Biochemist: The target is a T6SS transcription factor RovC-like DNA binding domain-containing protein from Hyphomicrobiales: MNGSTGTDGTQSSTLRDEVPWSESLTSYDRQHFKIYLRILDACADNASEEEMAHRILGIDPSIEPVRAKKALRSHIDRANWMVTTGYKELFAG

The starting binder is an antibody Fv: VH: QVQLVQSGAEVKKPGSSVKVSCKASGYTFTDAAISWVRQAPGQGLEYLGIILPEFDYANYNEKFKGRVTITADKSTSTAYMELSSLRSEDTAVYYCARRELSFDKGAPKKHVWGQGTMVTVSS VL: DVVMTQSPLSLPVTLGQPASISCRSSQSLSGGGVPGILYWFQQRPGQSPRRLIYKTSNRDSGVPDRFSGSGSGTDFTLKISRVEAEDVGVYYCMQQLFLSPTFGQGTKLEIK

A model of the two together, with the target as the first chain:
Amino acid sequence: MNGSTGTDGTQSSTLRDEVPWSESLTSYDRQHFKIYLRILDACADNASEEEMAHRILGIDPSIEPVRAKKALRSHIDRANWMVTTGYKELFAG
Amino acid sequence: QVQLVQSGAEVKKPGSSVKVSCKASGYTFTDAAISWVRQAPGQGLEYLGIILPEFDYANYNEKFKGRVTITADKSTSTAYMELSSLRSEDTAVYYCARRELSFDKGAPKKHVWGQGTMVTVSS
Amino acid sequence: DVVMTQSPLSLPVTLGQPASISCRSSQSLSGGGVPGILYWFQQRPGQSPRRLIYKTSNRDSGVPDRFSGSGSGTDFTLKISRVEAEDVGVYYCMQQLFLSPTFGQGTKLEIK
């Protein structure tokens, strides 16, 4: 199961395959905001899903293709929610 | 207390580039975003882009089509905006402005603008 | 892009009288339960803009209570209950889409 724990976080910064979902910003969102930014940039540049999963999430699609696709889709969905809805909570005032 | 102090006025020729600095003080630089806005003489405000220094991430208004580059130097708490291939219609006052992020970094919530930098593009 | 349209563009007001500035967005700014992504700025002659109202209706620190903001969806309003001499300047609404805000054209408030 694990495989995307390449981050140096000693607390709860570990990437998940399934993004915790809420109608508000979550602690996972705040800790991994850079992931969403990188996904948005990569999508705008038409990067392949395989490259995005490998480069951004650290999941090798040649070794774990199902996991790579599932985790990437989950993060893409959350990044899109951030652009359309969640951004309203991003700035403190 | 929170201040954004910009570099001085510049006169530039068409086709050249300008780089405006924005020195931040009175808060932890990485706790907020810096946005850039310009105002041509007698005109309204126009957004150029934003930088999030903590994430080394910049985003731009597509109107400027890769002519604008926004960077930050965390060691000097300074943001920069560079506009290339200047034209006469780029003549404007360029402002930086601070936007606090909601990541609980303890930064003040005050929305602060720099004093503006006049950039004149003329032959 | 979300286009912000202000009216009027020029607003002469008698000292002590109320003033009202309208801002309309090309797309609804209402969504989910998060109130207001609409801001109001004031720019006095020769000065940098300053924020007056954030998130539709919240006054920034140091802004007199004669200023109020309201609205939802596509229609937003800034009101000044009694215009004072120091209120002369240009007023801008701004919407905040993710990292790409857009400004209205500005409303120039003058004392008649």

Where do they meet?

Structural biologist: On a mostly helical surface, where the target's hydrophobic F33, L37, Y87, L90 and F91 lie among charged R30, D41 and K88. Binder residues carry HC or LC for heavy or light chain, numbered sequentially along each; unprefixed residues are the target's. Every structure and every swap's effect comes from computation, not measurement.

Biochemist: Each step builds on the best so far, the working design. Say we make LC F98L, replacing a ring that touches F33, L40, V83 and Y87. Gain, loss, or no real change?

Structural biologist: A large predicted loss. No reliable binding arrangement emerges, probably because leucine cannot span that hydrophobic patch.

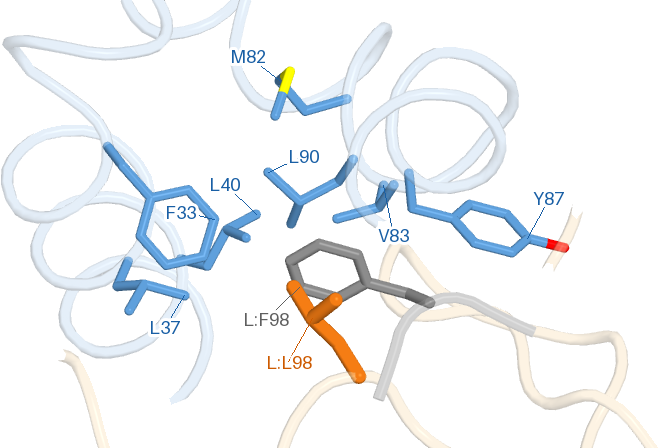
LC F98L, with the old side chain gray, the new one orange, and target residues including F33, V83 and Y87 blue. Only one of the repeated predictions is pictured each time, with dashes for its possible hydrogen bonds; the text goes by what most predictions agree on, which may be fewer bonds.

Biochemist: Framework residue LC Y54 rests against G93. Does LC Y54H improve affinity?

Structural biologist: No, predicted affinity drops sharply, and the pose is uncertain. The smaller, more polar ring may cover the target's terminal glycine poorly.

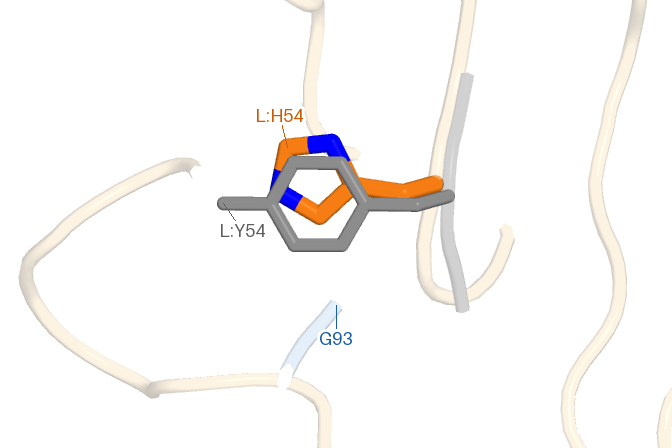
LC Y54H near G93, overlaid on the earlier pose.

Biochemist: Take HC I50L, HC S102H, LC V34P and LC L97N together. HC I50 touches F91, while HC S102 touches A92 and makes backbone hydrogen bonds with R30 and L90. LC V34 has no steady partner, and LC L97 grazes V83 and Y87. Does this favour or disfavour binding?

Structural biologist: It favours predicted binding, and all four swaps enter the working design. LC P34 gains a backbone hydrogen bond to K88, HC H102 keeps only the L90 bond, HC L50 loses contact, and LC N97 brushes Y87 and F91. Proline may steady its loop, but no swap can be credited individually.

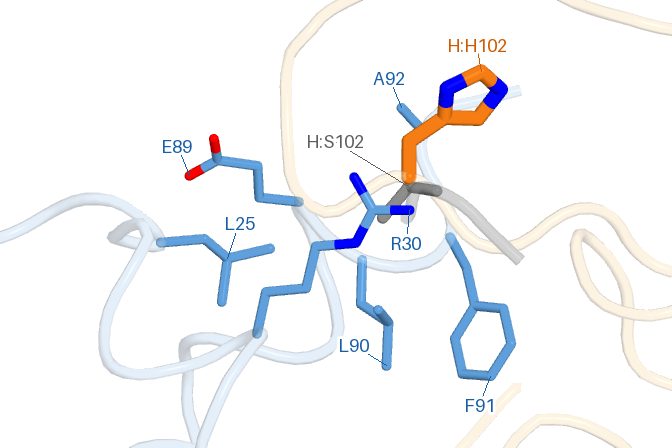
HC S102H with R30, L90 and A92.

Biochemist: HC F55 lies against F33 and K34. Is HC F55E an improvement or a regression?

Structural biologist: A large predicted regression, with no dependable pose. Although K34 is positive, glutamate presumably cannot replace aromatic packing against F33.

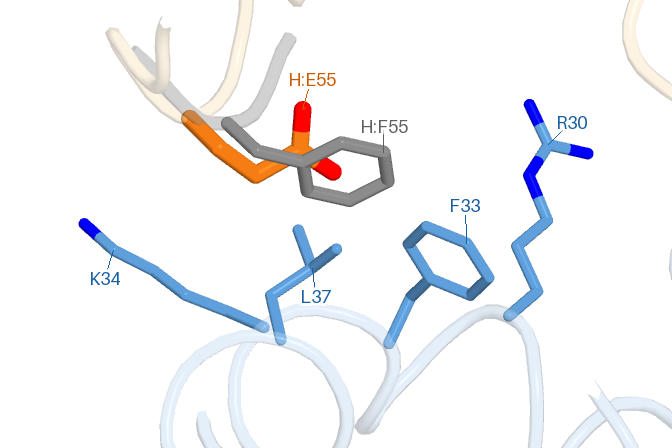
HC F55E near F33 and K34, overlaid on the earlier pose.

Biochemist: HC Y57 touches L37 and D41, hydrogen-bonding to the latter. Suppose we make HC Y57N. Gain or loss?

Structural biologist: A large loss in modelled binding, and the placement becomes uncertain. Asparagine is probably too short to cover L37 while reaching D41.

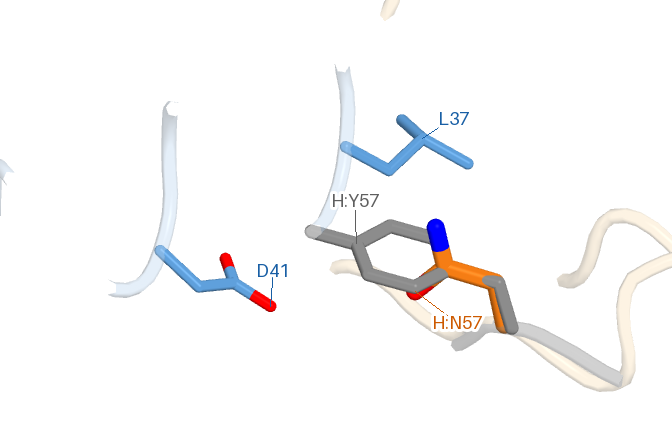
HC Y57N near L37 and D41, overlaid on the earlier pose.

Biochemist: HC R99 leans on F91. Does HC R99N raise affinity?

Structural biologist: No, predicted affinity falls steeply. Asparagine finds no steady partner, LC P34 loses its K88 bond, and LC P35 picks up T84 and Y87. Arginine's length and flat charged tip likely suit the F91 ring.

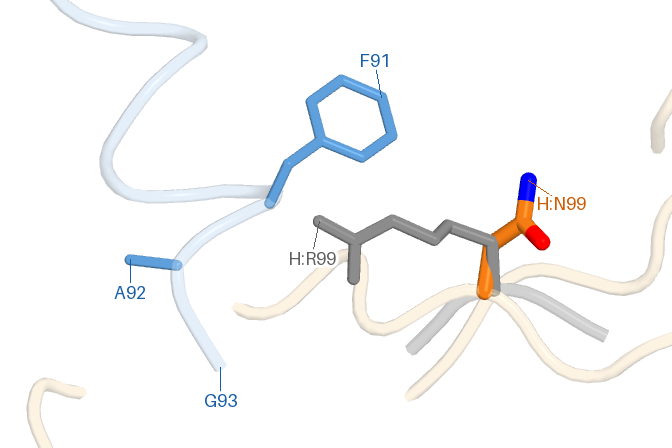
HC R99N with F91, A92 and G93.

Biochemist: Consider HC F55Y, HC R99S, HC H102Q and HC K110Y. HC F55 touches F33 and K34, HC R99 touches F91, HC H102 bonds to L90's backbone, and HC K110 has no stable contact. Is binding favoured?

Structural biologist: It is disfavoured in the prediction. HC Y55 adds L37 and HC Q102 keeps the backbone bond, but HC S99 loses F91 and HC Y110 stays unengaged. HC K105 also approaches the like-charged R30. That repulsion or the lost F91 contact could be responsible.

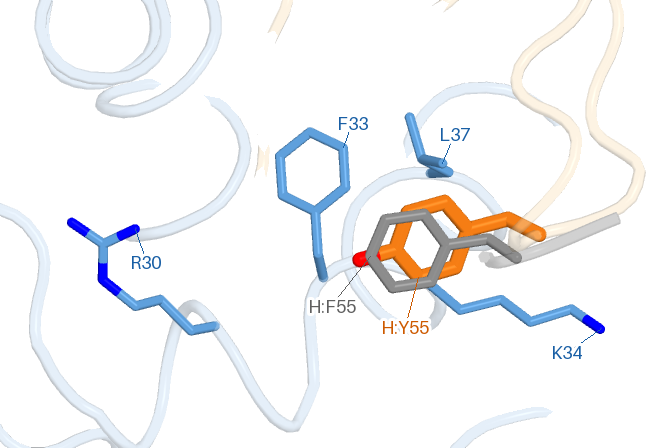
HC F55Y with F33, K34 and L37.

Biochemist: HC E100 only grazes L90 and F91. Is HC E100P an improvement on the working design or a regression?

Structural biologist: A predicted improvement, so it is carried forward. Proline grazes the same residues, so these contacts don't explain it. It may stiffen HC CDR3 in a suitable shape.

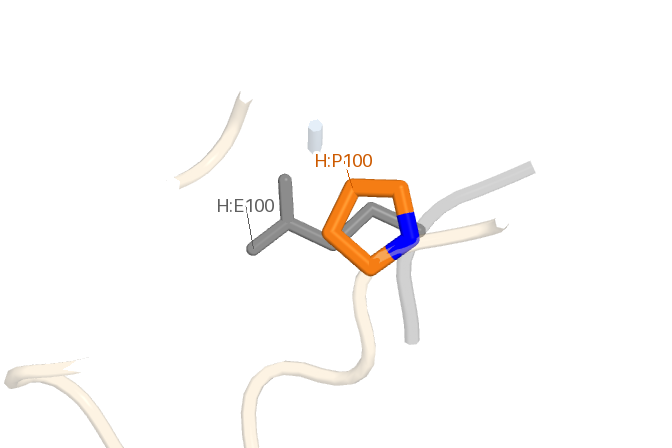
HC E100P, with no target residue near enough to show.

Biochemist: Say we combine HC F55Y, HC R99S, HC H102Q and LC P34I. The old HC residues touch F33, F91 and L90 respectively, while LC P34 touches T85 and bonds to K88. Gain, loss, or neither?

Structural biologist: A large computed loss. HC Y55 adds a bond to R30's backbone and HC Q102 holds L90, but HC S99 leaves F91, and LC I34 trades T85 and K88 for V83. The lost contacts plausibly outweigh the new ones.

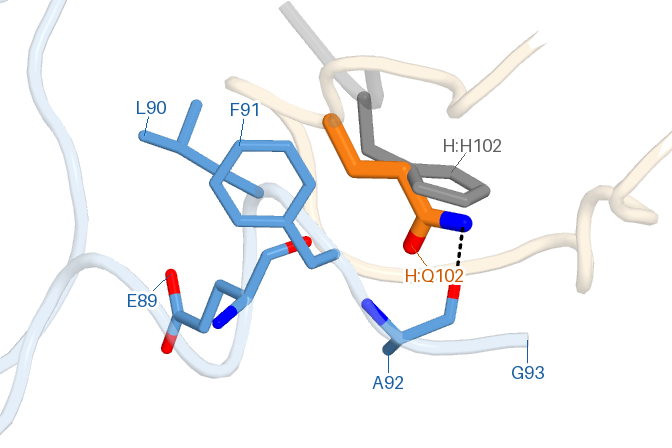
HC H102Q with L90, F91 and A92.

Biochemist: LC F98 now sits among F33, L37, L40, M82, V83 and Y87. Does LC F98K improve affinity?

Structural biologist: No, expected affinity drops greatly. Lysine makes just a backbone hydrogen bond to Y87, and HC Y57 loses D41. A charged, flexible chain seems ill suited to this hydrophobic pocket.

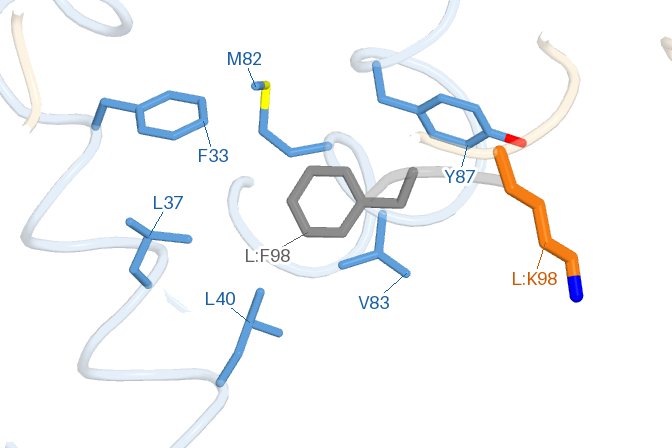
LC F98K with F33, L40, M82 and Y87.

Biochemist: Comment on HC F55Y, HC H102L, HC K105P and LC S30Q. The first two replace residues touching F33 and L90 respectively; the other positions have no steady contact.

Structural biologist: Together they strongly disfavour predicted binding. There is no trustworthy pose to explain why, though another proline might distort HC CDR3.

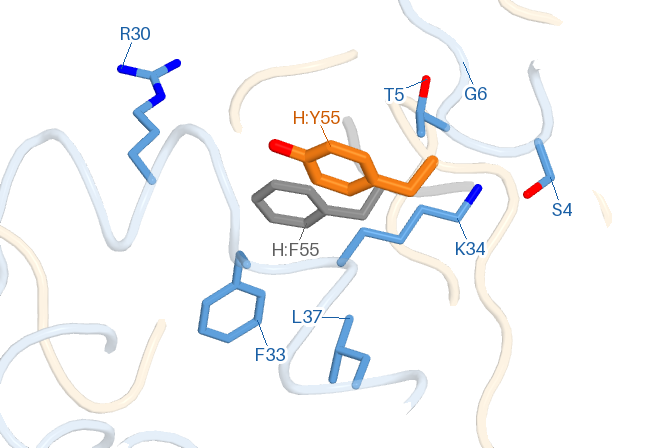
HC F55Y near R30, F33 and K34, overlaid on the earlier pose.

Biochemist: How about HC F55V, HC Y57M, HC F103L and LC N97H? HC F55 touches F33, HC Y57 holds L37 and D41, HC F103 covers D29, R30, F33 and L90, and LC N97 skims V83 and Y87. Improvement or regression?

Structural biologist: A large modelled regression. HC V55 touches only K34, HC M57 only L37, and HC L103 keeps F33 and L90. LC H97 hydrogen-bonds to Y87, but HC E54 loses its salt bridge with R30. Removing three aromatic rings probably sacrifices too much packing.

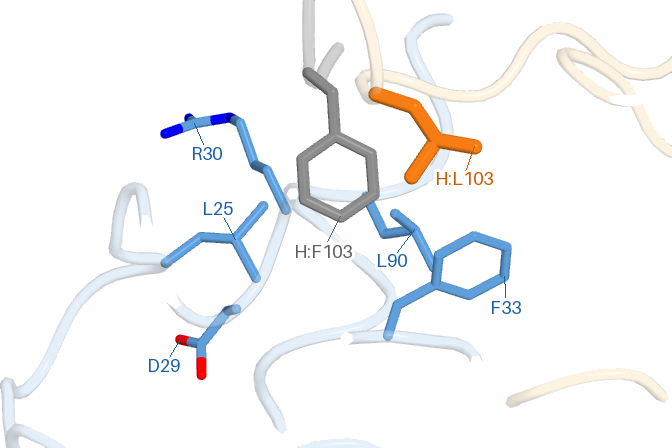
HC F103L with D29, R30, F33 and L90.

Biochemist: Suppose we introduce HC E54Y, HC F103E, LC P34E and LC I37D. HC E54 pairs with R30, HC F103 covers the patch just described, LC P34 meets T85 and K88, and LC I37 meets Y87, K88 and F91. Gain or loss?

Structural biologist: A large predicted loss, without a credible pose. Despite nearby R30 and K88, burying acids where hydrophobic side chains sat is likely costly.

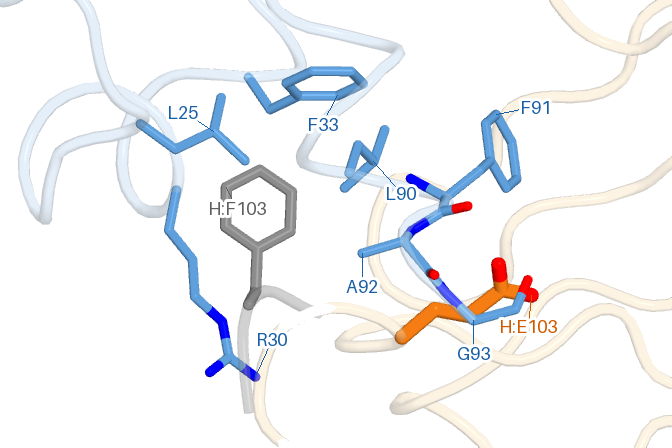
HC F103E near R30, F33 and L90, overlaid on the earlier pose.

Biochemist: Does affinity improve with HC F55Y, HC R99S, LC P34V and LC G36F? The old HC residues touch F33 and F91 respectively, LC P34 holds T85 and K88, and LC G36 brushes K88.

Structural biologist: No, computed affinity falls sharply, and the arrangement is uncertain. Replacing both proline and glycine may reshape LC CDR1, while serine probably cannot reach F91.

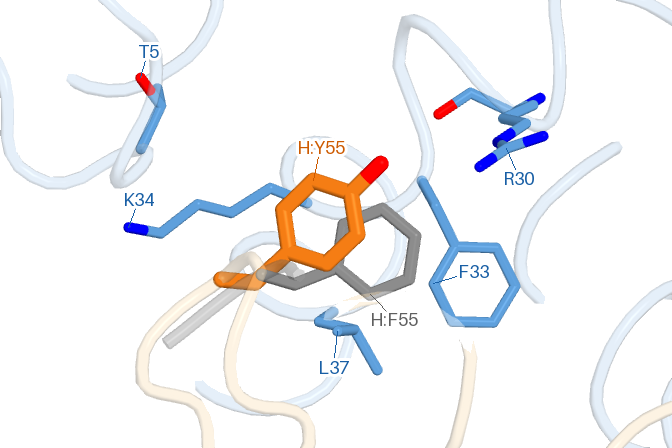
HC F55Y near F33, K34 and L37, overlaid on the earlier pose.

Biochemist: And HC F55Y alone, where phenylalanine touches F33? Does it favour or disfavour binding?

Structural biologist: It favours predicted binding and joins the working design. Tyrosine lies against R30, F33 and K34, hydrogen-bonds to R30's backbone, and makes a backbone bond with K34. HC D31 also gains a salt bridge to R30. The hydroxyl seems to add an anchor while preserving the ring, suggesting that the earlier combinations suffered from their other swaps.

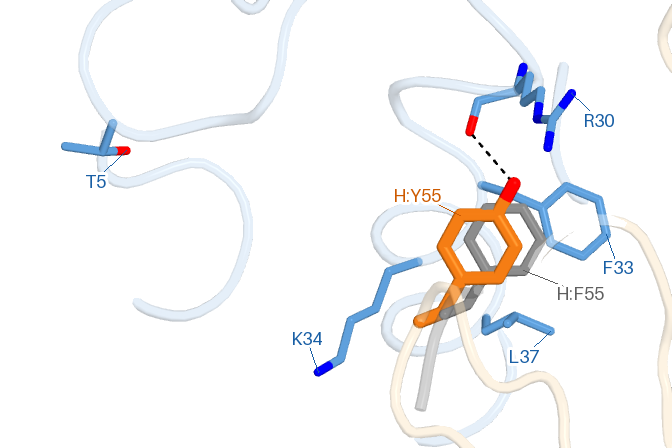
HC F55Y with R30, F33 and K34.

Biochemist: Take HC Y55D, LC P34S, LC Y39L and LC Y54L. Besides those HC Y55 contacts, LC P34 touches T85 and K88, LC Y39 bonds to F91's backbone, and LC Y54 covers G93. Improvement or regression?

Structural biologist: A severe predicted regression, leaving no reliable pose. Losing three tyrosines probably strips packing and hydrogen bonds from both chains, though their shares cannot be separated.

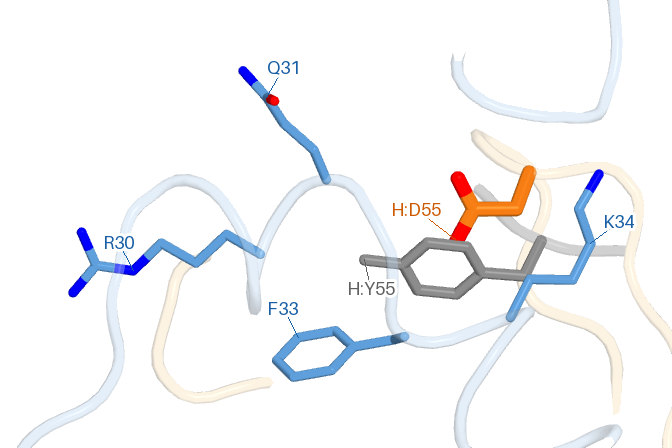
HC Y55D with R30, F33 and K34.

Biochemist: Say we make HC T30A, HC E54D, HC D104N and LC F98L. HC T30 and HC D104 graze R30, HC E54 forms a salt bridge with it, and LC F98 fills its hydrophobic pocket. Gain, loss, or no change?

Structural biologist: A large loss in expected binding. None of the new HC residues holds the target, HC D31 loses its R30 bridge, and LC L98 keeps only M82, V83 and Y87. LC F98L was damaging alone, so it probably contributes here.

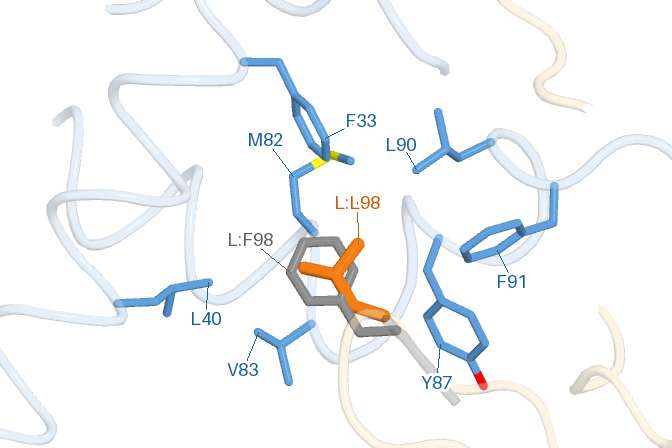
LC F98L with M82, V83 and Y87.

Biochemist: LC L99 rests on F91. Does LC L99K improve affinity?

Structural biologist: No, predicted affinity drops steeply. Lysine leaves F91 for a salt bridge with D41, and HC Y57 stops packing against D41. The charge pair apparently fails to repay the lost packing.

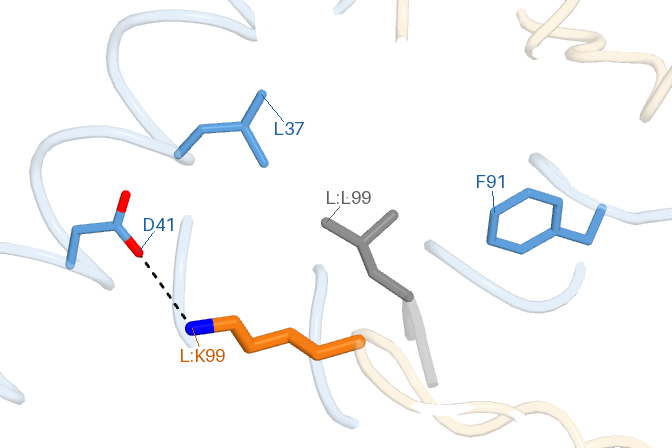
LC L99K with L37, D41 and F91.

Biochemist: Which design comes out best overall?

Structural biologist: The one carrying HC I50L, HC F55Y, HC E100P, HC S102H, LC V34P and LC L97N. Its interface is confidently modelled, and it is predicted to bind far better than the start: VH: QVQLVQSGAEVKKPGSSVKVSCKASGYTFTDAAISWVRQAPGQGLEYLGLILPEYDYANYNEKFKGRVTITADKSTSTAYMELSSLRSEDTAVYYCARRPLHFDKGAPKKHVWGQGTMVTVSS VL: DVVMTQSPLSLPVTLGQPASISCRSSQSLSGGGPPGILYWFQQRPGQSPRRLIYKTSNRDSGVPDRFSGSGSGTDFTLKISRVEAEDVGVYYCMQQNFLSPTFGQGTKLEIK

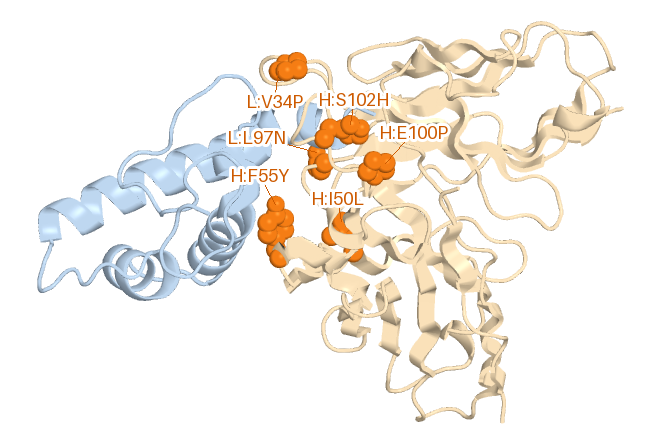
The final complex, with the target pale blue, the binder pale orange, and side chains that differ from the start as orange spheres.

Biochemist: So what does this target want from a binder?

Structural biologist: The predictions favour aromatic packing with polar anchors around it. They prefer phenylalanine at LC 98 for the pocket between F33 and Y87, and tyrosines at HC 55 by R30 and F33, HC 57 by L37 and D41, and LC 54 by G93. F91 is better served by long HC R99 and hydrophobic LC L99 than by their replacements, and proline is preferred at HC 100, perhaps for loop shape.

HC F103, LC P34 at K88, and acidic HC D31 and HC E54 at R30 also support the modelled interface, though no step isolates them. The predictions argue against shrinking the aromatic rings, shortening HC R99, or putting charge into hydrophobic contacts, even where a salt bridge can form.